# Antibody Fv substitutions against a Bacillota helix-turn-helix protein

The binder covers a helical face of a helix-turn-helix protein from Bacillota, where hydrophobic side chains lie among charged ones, along with a nearby loop and the acidic C-terminus. All structures and effects here come from computation, and none has been checked at the bench.

Target sequence: MQTEFPERYITLGLKIAYYRKKAGMTQEVLAERIGKSVNFVGQVEGTGTVRGVSLETLFKIAQVLKIPPSKLLEDD

Starting Fv: VH: QVQLQESGPGLVKPSQTLSLTCSFSGFSIGGVIVIVGWIRQPSGKGLEWLAYINFEDKEYYNPSLKSRLTISKDTSKNQVSLKITSVTAADTAVYFCARLLVRFFFYWGQGTLVTVSS VL: DIQMTQSTSSLSASVGDRVTITCRASQRINNKLAWYQQKPGKAVKLLIYYAKYLKSGVPSRFSGSGSGTDYTLTISSLQQEDFATYFCQQGYSSSWTFGQGTKLEIK

A model of the two together, with the target as the first chain:
Amino acid sequence: MQTEFPERYITLGLKIAYYRKKAGMTQEVLAERIGKSVNFVGQVEGTGTVRGVSLETLFKIAQVLKIPPSKLLEDD
Amino acid sequence: QVQLQESGPGLVKPSQTLSLTCSFSGFSIGGVIVIVGWIRQPSGKGLEWLAYINFEDKEYYNPSLKSRLTISKDTSKNQVSLKITSVTAADTAVYFCARLLVRFFFYWGQGTLVTVSS
Amino acid sequence: DIQMTQSTSSLSASVGDRVTITCRASQRINNKLAWYQQKPGKAVKLLIYYAKYLKSGVPSRFSGSGSGTDYTLTISSLQQEDFATYFCQQGYSSSWTFGQGTKLEIK
Repeated sequence: MQTEFPERYITLGLKIAYYRKKAGMTQEVLAERIGKSVNFVGQVEGTGTVRGVSLETLFKIAQVLKIPPSKLLEDD
Repeated sequence: QVQLQESGPGLVKPSQTLSLTCSFSGFSIGGVIVIVGWIRQPSGKGLEWLAYINFEDKEYYNPSLKSRLTISKDTSKNQVSLKITSVTAADTAVYFCARLLVRFFFYWGQGTLVTVSS
Repeated sequence: DIQMTQSTSSLSASVGDRVTITCRASQRINNKLAWYQQKPGKAVKLLIYYAKYLKSGVPSRFSGSGSGTDYTLTISSLQQEDFATYFCQQGYSSSWTFGQGTKLEIK
């Protein structure tokens, strides 16, 4: 994906992986619950390439992980 | 604005323990994906990674120096520390702290010179 | 350990030149490579990560390329502020290593 913000997408993927693991959830279970493939979740969480995430998908991820969407986007 | 500042003794005698502290502003080292670590550069030489500590408090060390290194963090002070035991002249270097994203050093301090001399 | 070799230790160039700096890894590193810039009296600055991504705030005249064992940093039109020492770094193995540096000097 071409983006001016690769660091932000990498950071988003890392936070999704963190909160998913904290919730005891596999990538397969997360993918099922957000209506996406396991490959999509793997690409979003991966660090070597950048995968875009729509706002709709971001909100669905936050809902499934039971966190405010802000937790996925906040600066540390 | 992210800022990192090293603090060290300047001069250390051989066989002593070198202690360094890094203070951070503009972010919390307790953040859920935050990784912080240390790199050094002897005069006129290249960069050498020393250690990092991740958000799960797991410590990772350069294998060639592991027996002499200890990294620790104090989230309440927003500080990371590095100790190097049994120092010799070979430990004379500029020491940098840094914030990592995964495996790369995204933000660096200005560095602090430590000289090991009798 | 993975050895990172920058075959050129010093390079002379003029403002406006296109400059290419190379870095070779002793084994394949799956694009887990970064480029850094170091100037005397200044903090070290990340330029490129994962072989090709430009760090935010770094001018677009910098670019990175390569794969496998061979990687390059390119400055498309050299500026006065670009005279510095450049280091590559692999982040693939459990022991991260840097190249020895390439000093870019005014011709």

Numbering is sequential along each chain. Binder residues are marked heavy or light, and unmarked residues belong to the target. Each design is made from the parent, meaning the best design so far.

## Design 1

Heavy S28W and V32W alter CDR-H1, where the serine shares a backbone hydrogen bond with Asp76 and the valine rests against Lys15 and Tyr18. As a result of these substitutions, much predicted affinity is lost. No reliable binding arrangement emerges; two tryptophans may be too bulky for this loop.

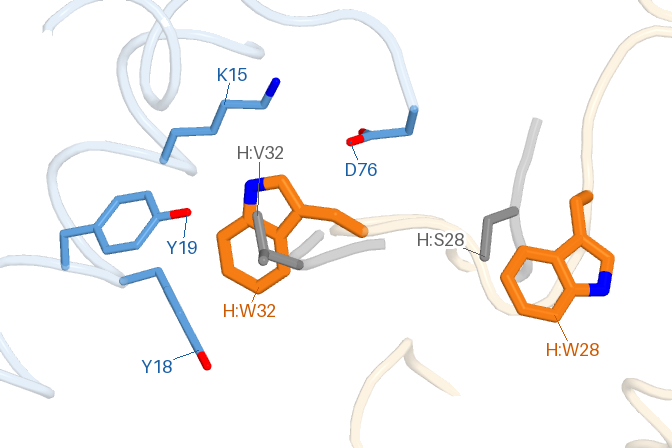
Heavy S28W and V32W near Lys15, Tyr18 and Asp76, with old side chains gray, new ones orange and target residues blue. The close-ups each come from a single predicted structure, whose polar contacts are dashed; some don't hold up in repeat predictions, and the text doesn't count them.

## Design 2

Heavy V32P replaces the valine against Lys15 and Tyr18, and heavy I33V shortens its neighbor, which touches Thr11, Leu14 and Lys15. In this variant, modelled recognition of the target improves, and it becomes the parent. The proline meets Tyr18 and Asp76, while the new valine keeps Leu14 and Lys15. Proline may stiffen the loop, though either substitution could be responsible.

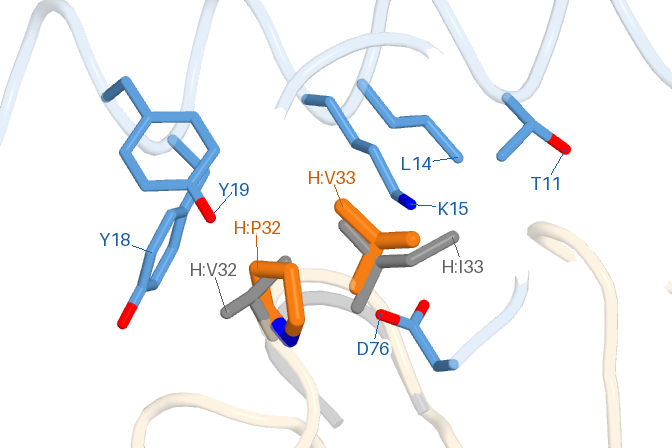
Heavy V32P and I33V beside Thr11, Leu14, Lys15, Tyr18 and Asp76.

## Design 3

Light Y49R replaces a framework tyrosine that touches Pro6 and hydrogen-bonds to the Glu7 backbone; light Y53R replaces a CDR-L2 tyrosine against Pro6 and Val50. The pair is predicted to be strongly affinity-reducing. The Fv cannot be placed with confidence, perhaps because two positive charges suit this largely nonpolar patch poorly.

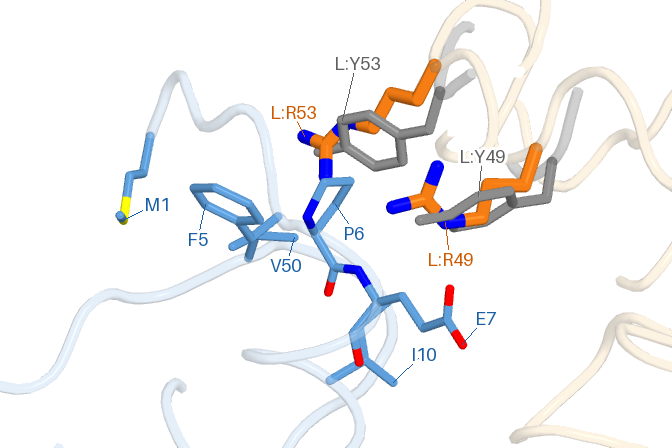
Light Y49R and Y53R, laid onto the parent's pose, near Pro6, Glu7, Ile10 and Val50.

## Design 4

Heavy F55P removes a CDR-H2 ring from Tyr18, and light Y53I changes the tyrosine on Pro6 and Val50. Against the parent, computed binding is stronger, and both substitutions carry forward. The proline makes no lasting contact, and the isoleucine keeps only Pro6. Elsewhere, heavy Phe27 reaches Asp76, and light Tyr49 takes over Ile10 from light Tyr50 and bonds to the Glu7 side chain. The benefit may lie in this resettling.

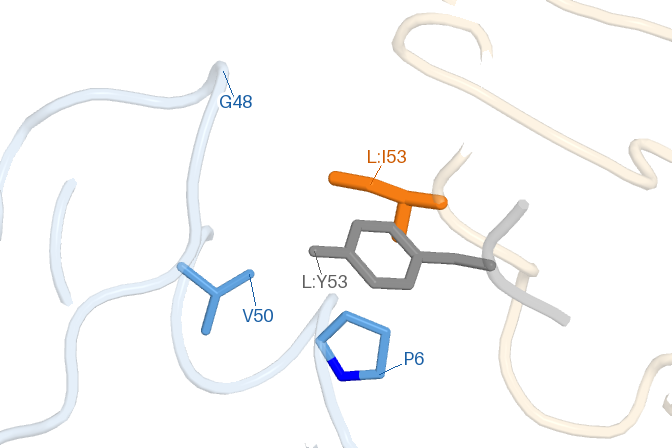
Light Y53I beside Pro6, Gly48 and Val50.

## Design 5

Heavy E56I changes a CDR-H2 residue that grazes Tyr18, while light Y49W replaces the tyrosine lying against Ile10 and bonded to Glu7. Expected affinity stands far below that of the parent. The isoleucine stays peripheral, and the tryptophan covers Pro6, Glu7 and Ile10 without the hydrogen bond, a plausible source of the loss.

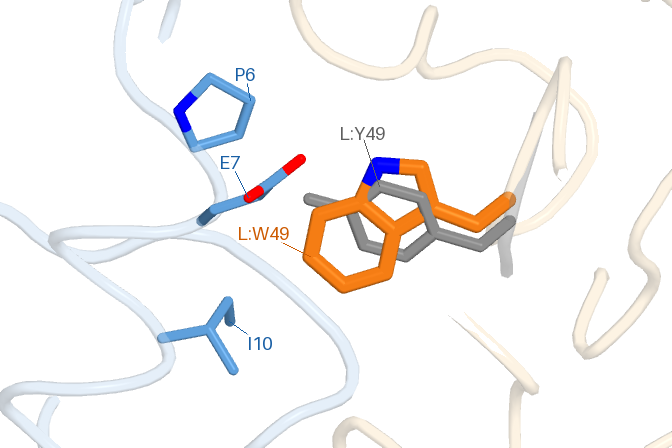
Light Y49W beside Pro6, Glu7 and Ile10.

## Design 6

In CDR-H1, heavy F27T replaces the ring on Asp76, and heavy V33W the valine on Leu14 and Lys15. As a result, predicted affinity falls sharply. Both new residues hydrogen-bond to Asp76, but the tryptophan leaves Leu14, and heavy Ser28 and Val34 lose their hold on Asp76. The new bonds apparently cannot make up for a disturbed loop.

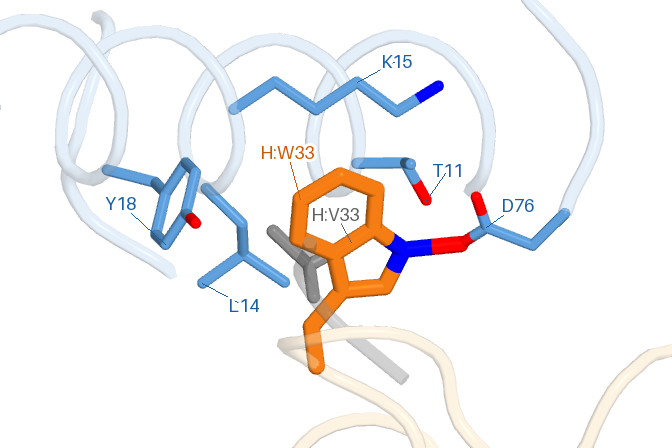
Heavy V33W among Leu14, Lys15, Tyr18 and Asp76.

## Design 7

Heavy F106L changes a CDR-H3 phenylalanine that sits against Glu7. Modelled recognition is better in this variant, which becomes the parent. The leucine only brushes Glu7, heavy Leu101 eases away from Ile10, and light Ser56 loses a bond to the Glu4 backbone. These contacts do not explain the gain.

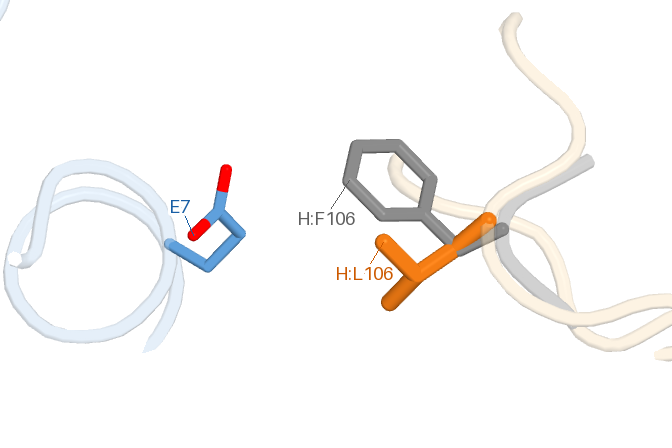
Heavy F106L next to Glu7.

## Design 8

Heavy S28R replaces the serine whose backbone pairs with that of Asp76, and heavy L101S changes a CDR-H3 leucine skimming Glu7, Ile10 and Thr11. The prediction classes this pair as strongly affinity-reducing. The backbone bond survives and the new serine grazes Ile10, but heavy Val102 leaves Thr47. The leucine may support its loop, although the arginine could also be costly.

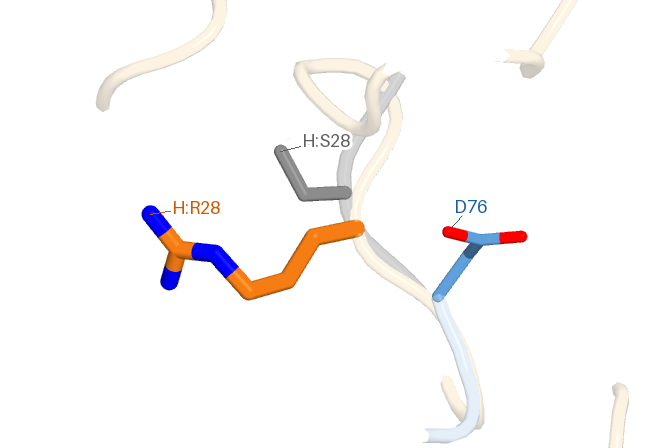
Heavy S28R next to Asp76.

## Design 9

Light Y49R alone replaces the tyrosine that covers Pro6, Glu7 and Ile10 and bonds to both the backbone and side chain of Glu7. Compared with the parent, computed binding is far weaker. Arginine keeps Ile10 and bonds to the Thr47 backbone but gives up Pro6 and Glu7, and light Ile53 also loses Pro6. A flexible cation seems a poor substitute for the ring and hydroxyl, even near a glutamate.

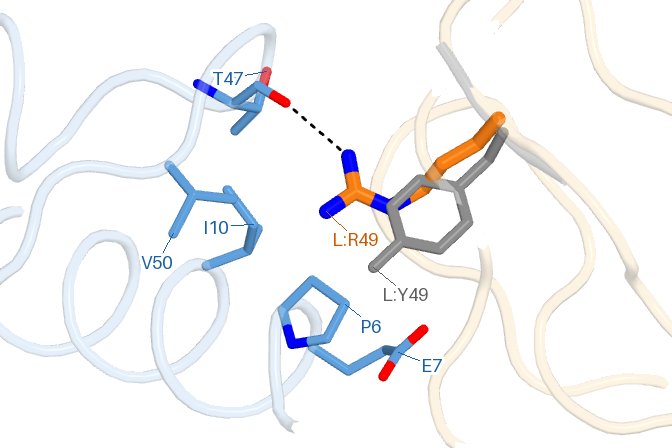
Light Y49R among Pro6, Glu7, Ile10 and Thr47.

## Design 10

Heavy P32F replaces the proline on Tyr18, and heavy L101W the leucine loosely facing Glu7, Ile10 and Thr11. Predicted affinity ends up far below the parent's. There is no dependable model of the complex, so crowding by the larger rings is only a guess.

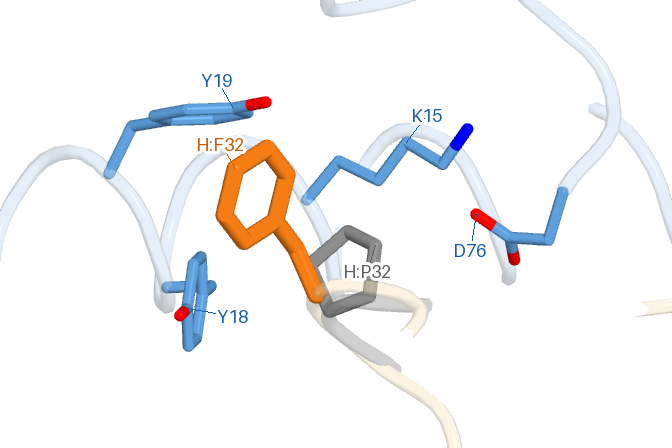
Heavy P32F near Lys15, Tyr18, Tyr19 and Asp76.

## Design 11

Heavy P32L changes the proline on Tyr18, and light Y49W the tyrosine spanning Pro6, Glu7 and Ile10. Together they cost much of the expected affinity. The leucine reaches Tyr18 and Tyr19, while heavy Phe27 leaves Asp76. As in design 5, tryptophan covers the patch without bonding to Glu7, which suggests that the tyrosine hydroxyl matters.

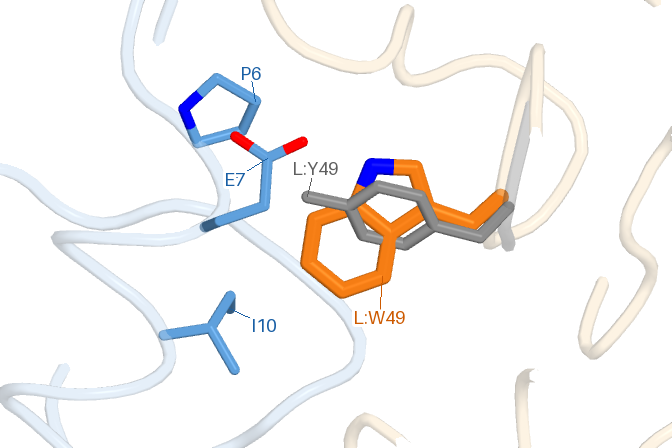
Light Y49W with Pro6, Glu7 and Ile10.

## Design 12

Heavy F27Y adds a hydroxyl to the ring against Asp76. In this variant, modelled recognition is poorer than in the parent. The ring keeps its contact and heavy Pro32 gains Lys15, but the backbone bond between heavy Ser28 and Asp76 disappears, which may account for the decline.

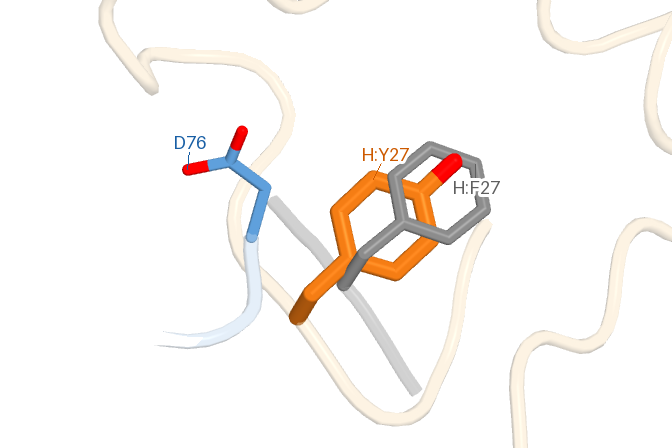
Heavy F27Y beside Asp76.

## Design 13

Heavy P32I replaces the proline on Tyr18, and light S56Y changes a CDR-L2 serine that bonds to Glu7 through its own backbone and side chain. The pair is predicted to be roughly affinity-neutral, so the parent stays. The isoleucine touches Lys15, Tyr18 and Tyr19; the tyrosine meets Phe5 and keeps only the backbone bond. Added packing may offset the lost bond.

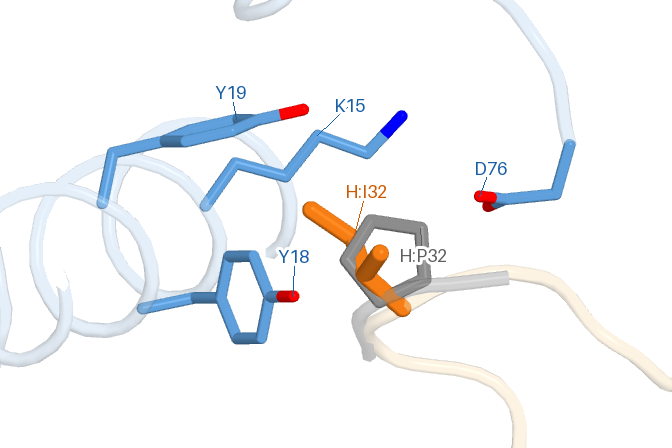
Heavy P32I near Lys15, Tyr18 and Tyr19.

## Design 14

Heavy V102D replaces a CDR-H3 valine against Leu14 and Thr47, and light S56D the serine bonded to Glu7. Relative to the parent, computed binding is much weaker. Heavy Asp102 retains only Leu14, light Asp56 scarcely reaches Glu7, and light Tyr49 and heavy Ser28 each lose a hydrogen bond. Charge against a leucine and repulsion from Glu7 are both likely penalties.

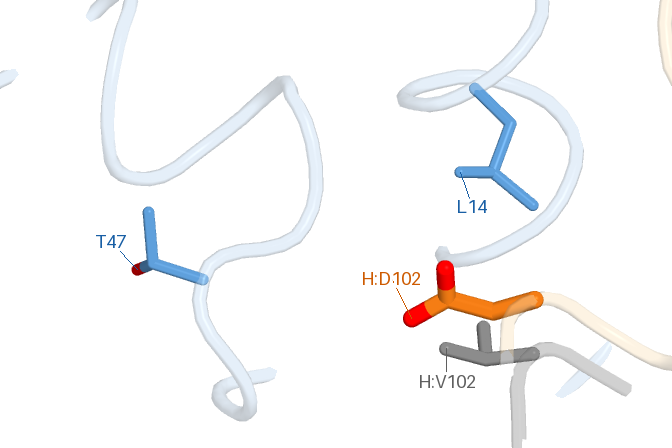
Heavy V102D beside Leu14 and Thr47.

## Design 15

Heavy P32M changes the proline on Tyr18, and light Y49N the tyrosine over Pro6, Glu7 and Ile10. Expected affinity lies far beneath that of the parent. The binding geometry is uncertain, but the result fits the other losses seen when light Tyr49 is replaced.

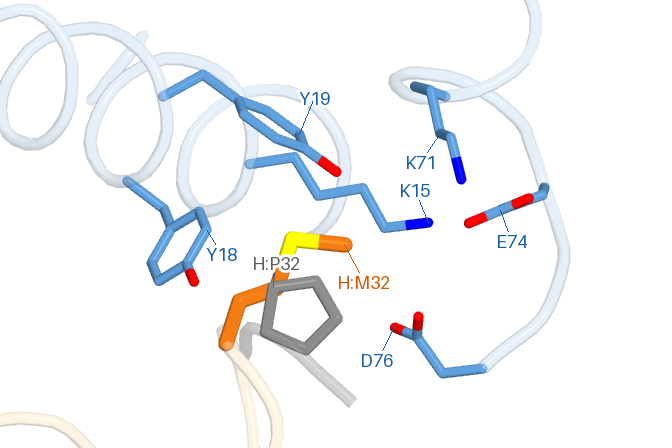
Heavy P32M near Lys15, Tyr18, Tyr19 and Asp76.

## Design 16

Heavy P32F replaces the proline on Tyr18, and light K55N a CDR-L2 lysine at the fringe of Glu7. As a result, predicted affinity drops steeply. No trustworthy complex is obtained. Design 10 shares the phenylalanine, making it a suspect, but neither design tests it alone.

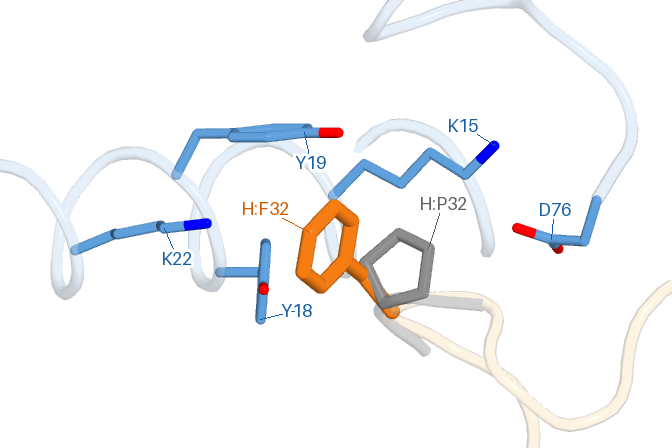
Heavy P32F, laid onto the parent's pose, near Lys15, Tyr18, Tyr19 and Lys22.

## The resulting Fv

Design 7 is the best overall, carrying heavy V32P, I33V, F55P and F106L with light Y53I. It is predicted to bind far better than the start, and its interface is modelled with confidence.

Final Fv: VH: QVQLQESGPGLVKPSQTLSLTCSFSGFSIGGPVVIVGWIRQPSGKGLEWLAYINPEDKEYYNPSLKSRLTISKDTSKNQVSLKITSVTAADTAVYFCARLLVRFFLYWGQGTLVTVSS VL: DIQMTQSTSSLSASVGDRVTITCRASQRINNKLAWYQQKPGKAVKLLIYYAKILKSGVPSRFSGSGSGTDYTLTISSLQQEDFATYFCQQGYSSSWTFGQGTKLEIK

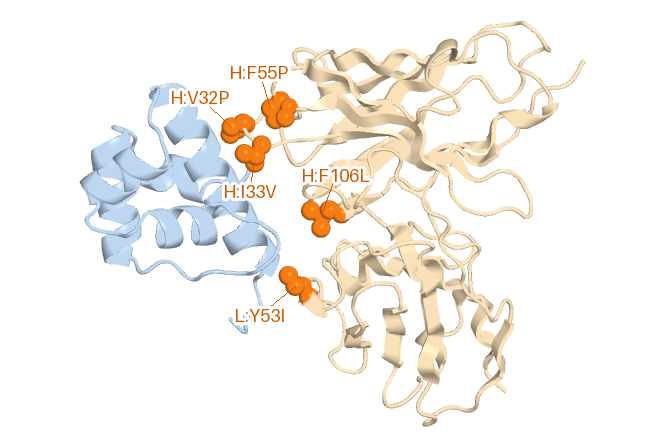
The whole final complex, with the target pale blue, the binder pale orange and side chains that differ from the start as orange spheres.

## What this target wants

Around Pro6, Glu7 and Ile10, the predictions favor light Tyr49, whose ring supplies packing and whose hydroxyl can hydrogen-bond. Every design with arginine, tryptophan or asparagine there fares much worse. Nonpolar light Ile53 covers Pro6, small polar light Ser56 bonds to Glu7, and light Tyr50 holds Thr47 and Gly48.

Along Leu14, Lys15 and Tyr18, they favor compact nonpolar side chains: heavy Pro32, Val33 and Val102, with isoleucine apparently tolerated in place of the proline. Asp76 is held by a salt bridge from heavy Arg99, packing from heavy Phe27 and Val34, and the heavy Ser28 backbone.

The predictions disfavor tyrosine at heavy 27 and, from paired substitutions only, large aromatics at heavy 32 and 33, serine or tryptophan at heavy 101, and aspartate at heavy 102 or light 56. Overall, they favor modest side chains that preserve the hydrogen bonds to Glu7 and Asp76 over added bulk.